# A nanobody against an acyl-CoA dehydrogenase family protein

The target was an acyl-CoA dehydrogenase family protein from Actinomadura madurae.

Target sequence: MGGCADSVAALWQDEGRWFVADVPAATVTVVPGHDLAGQPRDDVQVDLAALRGVPVAEPVRREYLLRGALARAVQSTGALEQAVELSISHTSQRHQFGRPIAKFQAVQQLVADAACESALARAATDAAVAALVRGTDTLDELELRIAIARSVTGHAISVVVRNAHQVHGAIGTTLEHPLHEVTLPALAWRAEFGSLDHWDQRLTDLLIGAGGRAWQLGVPLR

Starting nanobody, numbered sequentially: QVQLVESGGGLVQAGGSLRLSCTASGRDLNIFVMAWFRQAPGKEREFLATVLWDSGGTYYMDSVKGRFTISRDKGKNTVYLQMDSLKPEDTAVYYCTAELISSPGGEYWGQGTQVTVSS

All structures and binding outcomes described here were computed rather than measured.

1. Ile101→Trp with Ser103→Asn, in the binder's CDR3, was predicted to be favorable for binding. Trp101 kept the isoleucine's backbone hydrogen bond to target Arg162 and added packing against Arg162, His165 and Gln166. Position 103 gave up a faint contact with that arginine, so the broad indole lying against the target helix was the likelier source of the gain. This design became the running best.

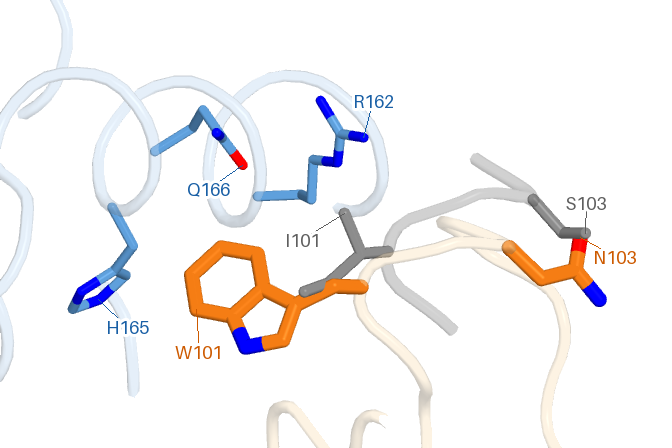
Ile101→Trp and Ser103→Asn, with old side chains in gray, new ones in orange, and target Arg162, His165 and Gln166 in blue. The close-ups each come from a single predicted structure, whose polar contacts are dashed; the description keeps to bonds found in a majority of the models.

2. Asp28→Thr with Glu99→Asp was modelled as affinity-reducing. Position 28, in CDR1, had no stable contact in either form. In CDR3, the shorter Asp99 formed its salt bridge with target Arg162 instead of Arg190, and backbone bonding to Arg162 passed from binder Trp101 to Leu100 and Asn103. Glutamate's extra length may have been needed to reach Arg190.

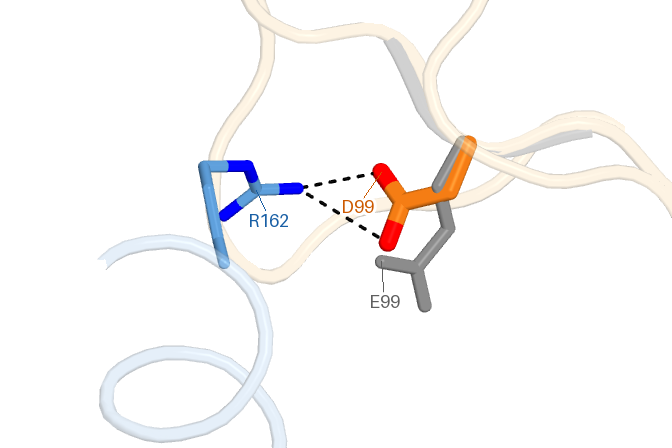
Glu99→Asp beside target Arg162.

3. The binder was changed by Phe32→Thr and Pro104→Leu, and a large impairment of predicted binding followed. Phe32, in CDR1, had rested against target Val161, Arg162 and His165, while Pro104, in CDR3, lay against the same arginine. Removing both rings plausibly undermined this patch, but the variant could not be placed reliably on the target.

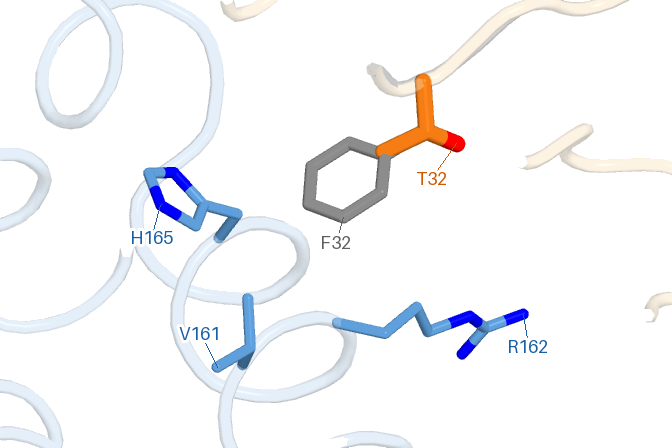
Phe32→Thr, overlaid on the earlier pose, with target Val161, Arg162 and His165.

4. For Tyr59→Met with Gly105→His, the computed change in binding was a large decrease. Tyr59, in CDR2, had covered target Leu184, Pro185 and Ala188; methionine missed Ala188, and His105 lost glycine's slight contact with target Ser158. The binder shifted, bringing its Trp109 against target Ala191 and breaking the Trp101 backbone bond. A flexible chain may have covered this nonpolar helix face less well than a flat ring.

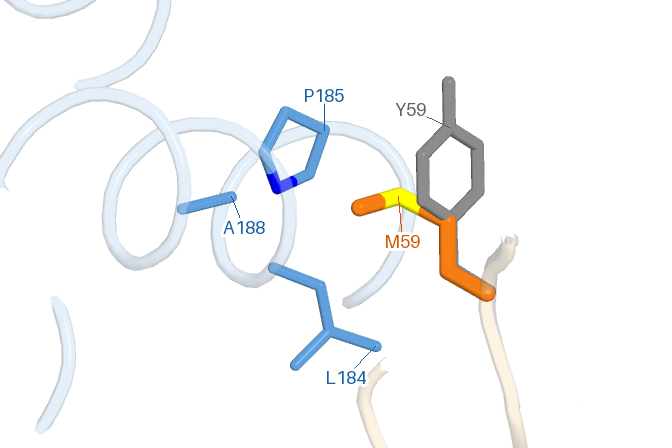
Tyr59→Met with target Leu184, Pro185 and Ala188.

5. Ile31→Leu with Glu107→Pro was predicted to be strongly unfavorable for binding. Ile31, in CDR1, had no lasting contact, whereas Glu107, in CDR3, had formed a salt bridge with target Arg190. Proline removed that charge and may also have distorted the loop, though no dependable model of the complex emerged to show it.

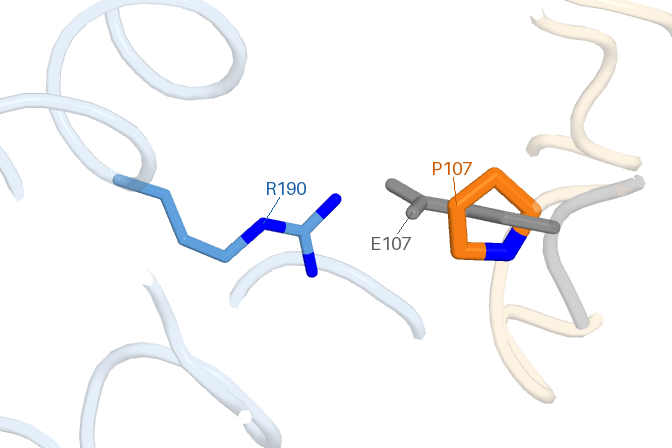
Glu107→Pro, overlaid on the earlier pose, with target Arg190.

6. Tyr59→Trp with Pro104→Trp was modelled as sharply affinity-reducing. The mutations put bulky indoles where tyrosine had fitted against target Leu184, Pro185 and Ala188, and proline against Arg162. Crowding at either site was possible, but the new binding geometry remained uncertain.

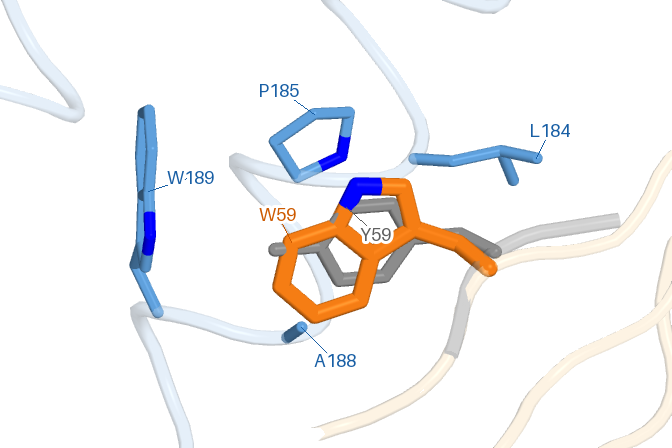
Tyr59→Trp with target Leu184, Pro185, Ala188 and Trp189.

7. CDR2 was changed by Gly57→Leu and Tyr59→Leu, and predicted binding was severely impaired. Where glycine had only grazed the target, Leu57 packed against its Thr173, Leu175 and His180. Leu59 kept target Leu184 and Pro185 but exchanged Ala188 for Leu36, and binder Leu52 left target His165. The added packing apparently failed to repay what was disturbed.

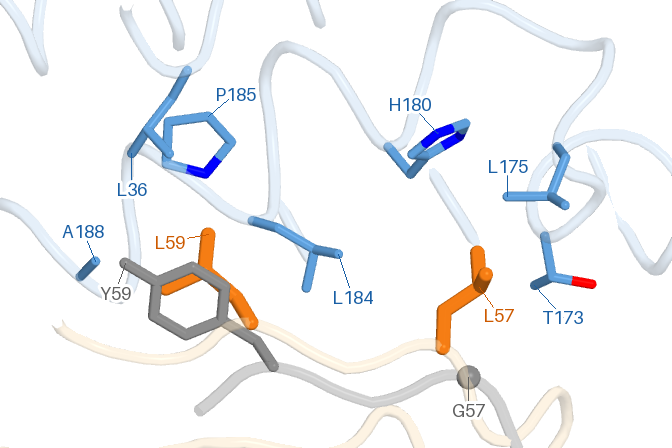
Gly57→Leu and Tyr59→Leu with target Leu36, Thr173, Leu175, His180, Leu184, Pro185 and Ala188.

8. For Val33→Leu with Tyr59→Leu, computed binding showed a steep decrease. Although larger, Leu33 lost the CDR1 contact with target Leu187, while Leu59 reached that residue at the expense of Pro185. Binder Thr50 left target Leu184, Phe47 replaced Phe37 against target Ala191, and Glu44 gained a hydrogen bond to target His198. Either leucine could have upset the fit along this helix.

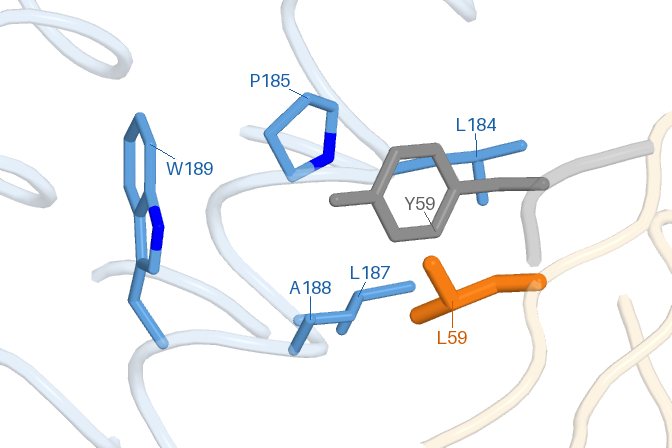
Tyr59→Leu with target Leu184, Pro185, Leu187 and Ala188.

9. Gly105→His with Glu107→Leu, in CDR3, was favorable for predicted binding. Neither new residue held a steady contact, and the salt bridge from position 107 to target Arg190 disappeared. However, binder Glu99 gained a bridge to target Arg162, and Leu100 took over the backbone bond from Trp101. The benefit was therefore probably indirect, through a rearranged loop. Both mutations joined the running best.

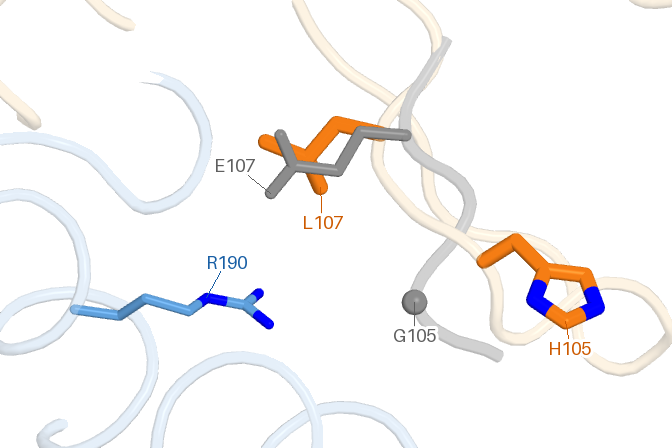
Gly105→His and Glu107→Leu with target Arg190.

10. Leu100→Asp with Ser102→Asp was computed to be affinity-reducing. Asp100 preserved the backbone hydrogen bond to target Arg162, and position 102 still had no stable partner. The contacts did not explain the loss, although neither new CDR3 charge found a salt bridge.

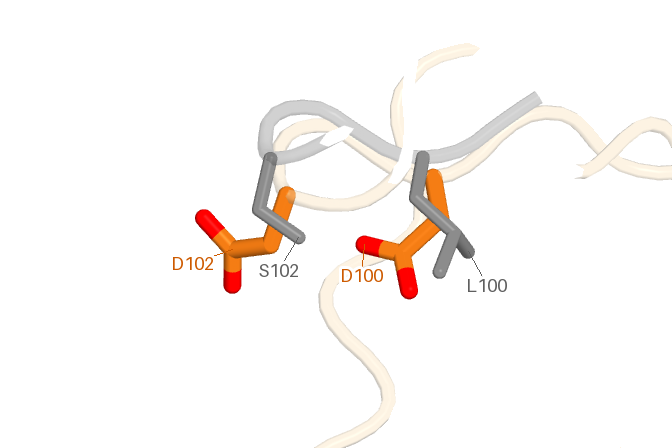
Leu100→Asp and Ser102→Asp, with no target residue near enough to draw.

11. The binder received Phe32→Asp and Pro104→Trp, and a large impairment of modelled binding followed. No trustworthy pose was found. As in design 3, both rings that had flanked target Arg162 were replaced, and offering that arginine an acid and an indole did not appear to compensate.

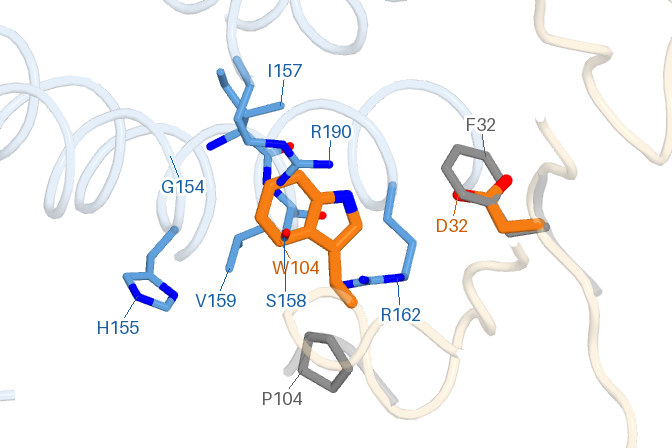
Phe32→Asp and Pro104→Trp, overlaid on the earlier pose, with target residues including His155, Ser158, Arg162 and Arg190.

12. For Thr50→Ile with Tyr59→Phe, in CDR2, the predicted change in binding was an increase. Ile50 kept threonine's contact with target Leu184 and added Leu187, while Phe59 retained the ring's packing against Leu184, Pro185 and Ala188. Each mutation removed a hydroxyl, which plausibly suited this hydrophobic surface. Both were carried forward.

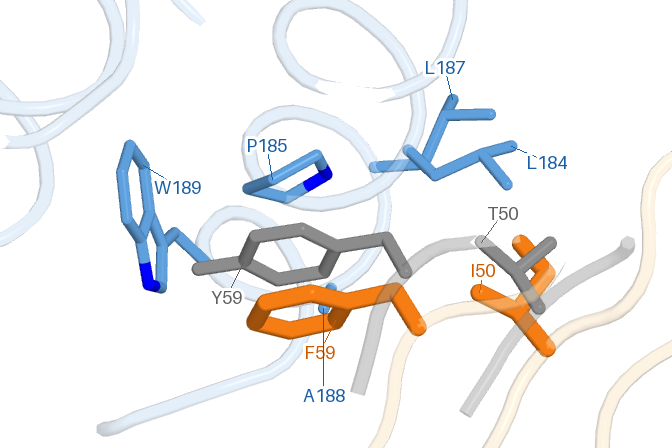
Thr50→Ile and Tyr59→Phe with target Leu184, Pro185, Leu187 and Ala188.

13. Leu52→Phe with Phe59→Leu was predicted to be highly unfavorable for binding. Phe52, in CDR2, held target His165 and Thr173 but lost Leu184; Leu59 kept Leu184 but traded Pro185 and Ala188 for His180. The binder moved, and its Leu100 lost the backbone bond to target Arg162. Relief of a like-charge approach between binder Asp62 and target Asp43 seemingly could not offset these losses.

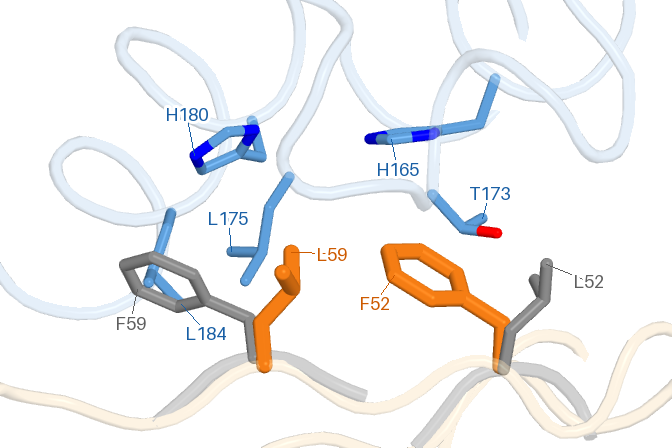
Leu52→Phe and Phe59→Leu with target His165, Thr173, Leu175, His180 and Leu184.

14. Leu52→Phe with Asn103→Tyr was modelled as roughly affinity-neutral, and the running best stood. Phe52 kept leucine's partners, and Tyr103 packed against target Val159 and Arg162. In a shifted pose, binder Phe37 and Glu44 gained target Ala188 and Phe193, respectively, while Val33 and Ile50 left target Leu187 and Phe59 left Pro185. Gains and losses may have cancelled. The tolerance of Phe52 here pointed to Leu59 as the likelier liability in design 13.

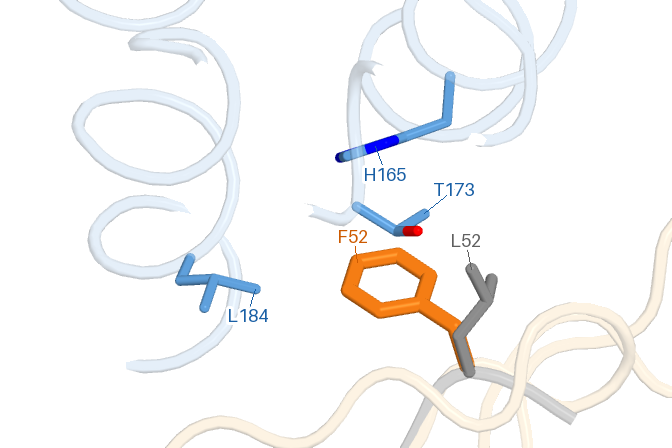
Leu52→Phe with target His165, Thr173 and Leu184.

15. The binder was changed by Ser55→Gly and Asn103→Asp, and predicted binding was enhanced. Ser55, in CDR2, had packed against target Thr173 and hydrogen-bonded to its backbone; glycine merely brushed Thr173 and Leu175. Asp103, like asparagine, scarcely met target Arg162, and binder Asp62 no longer lay close to target Asp43. Better electrostatics or a more relaxed turn might have helped, but the direct contacts gave no clear explanation. Both mutations were kept.

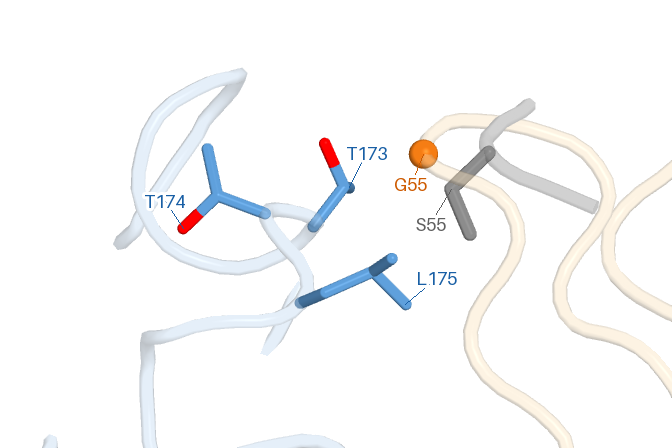
Ser55→Gly with target Thr173, Thr174 and Leu175.

16. For Phe32→Leu with Val33→Ala, the computed change in binding was a large decrease. Leu32 retained target Arg162 but lost Val161 and His165, and Ala33 hardly reached Leu187. Binder Pro104 also left Arg162, while Phe47 moved from target Ala191 to Glu192, which binder Met61 no longer touched. The smaller CDR1 side chains probably left the interface underfilled.

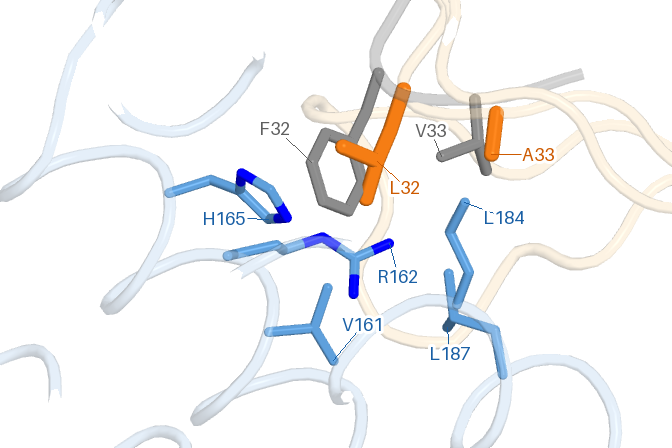
Phe32→Leu and Val33→Ala with target Val161, Arg162, His165, Leu184 and Leu187.

17. Gly57→Ala with Phe59→Tyr was unfavorable for predicted binding. Ala57 packed against target His180, which glycine had only skimmed, and Tyr59 kept phenylalanine's partners, but binder Phe47 lost target Ala191. The added methyl may have constrained CDR2, or the restored hydroxyl may have suited the nonpolar patch less well; the two effects could not be separated.

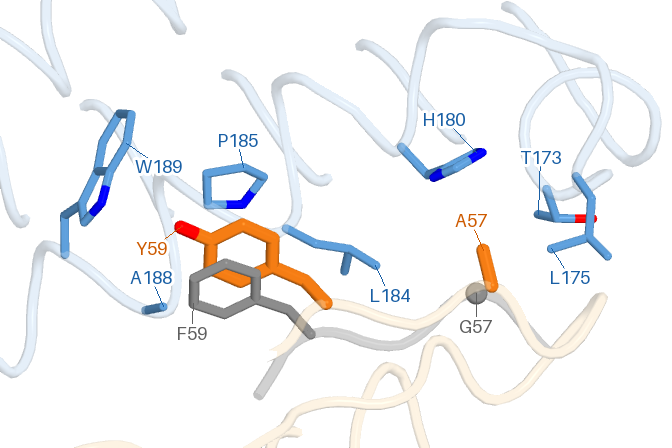
Gly57→Ala and Phe59→Tyr with target residues including His180, Leu184, Pro185 and Ala188.

Design 15 was the best overall, with a confidently modelled interface and far better predicted binding than the start. It carried Thr50→Ile, Ser55→Gly, Tyr59→Phe, Ile101→Trp, Ser103→Asp, Gly105→His and Glu107→Leu.

Final sequence: QVQLVESGGGLVQAGGSLRLSCTASGRDLNIFVMAWFRQAPGKEREFLAIVLWDGGGTFYMDSVKGRFTISRDKGKNTVYLQMDSLKPEDTAVYYCTAELWSDPHGLYWGQGTQVTVSS

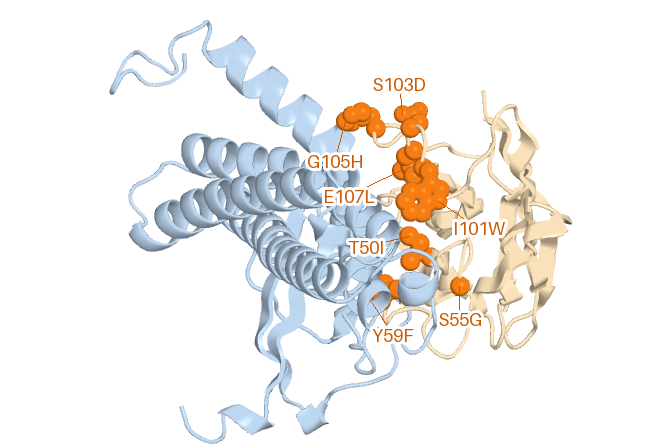
The final complex, with the target in pale blue, the binder in pale orange, and side chains that differ from the start as orange spheres.

The predictions favored a binder that covered two helical patches. Around target Val161, Arg162 and His165, they favored rings: Phe32, Trp101 and Pro104. These were supported by a backbone hydrogen bond from Leu100 and by Glu99, an acid long enough to bridge target Arg162 and Arg190. Along the nonpolar face from target Leu184 to Ala191, they favored phenylalanine at binder position 59 and the branched hydrophobic residues Val33 and Ile50, backed by framework Phe37 and Phe47. Binder Leu52 spanned both patches, and the best design had glycine nearby at 55 and 57.

The predictions argued against shrinking binder Phe32, replacing Pro104, shortening Glu99, enlarging Gly57, adding acids at 100 and 102, or placing an aliphatic chain or tryptophan at 59. Since all mutations came in pairs, these preferences were inferences, best supported where they recurred, as with the phenyl rings at 32 and 59.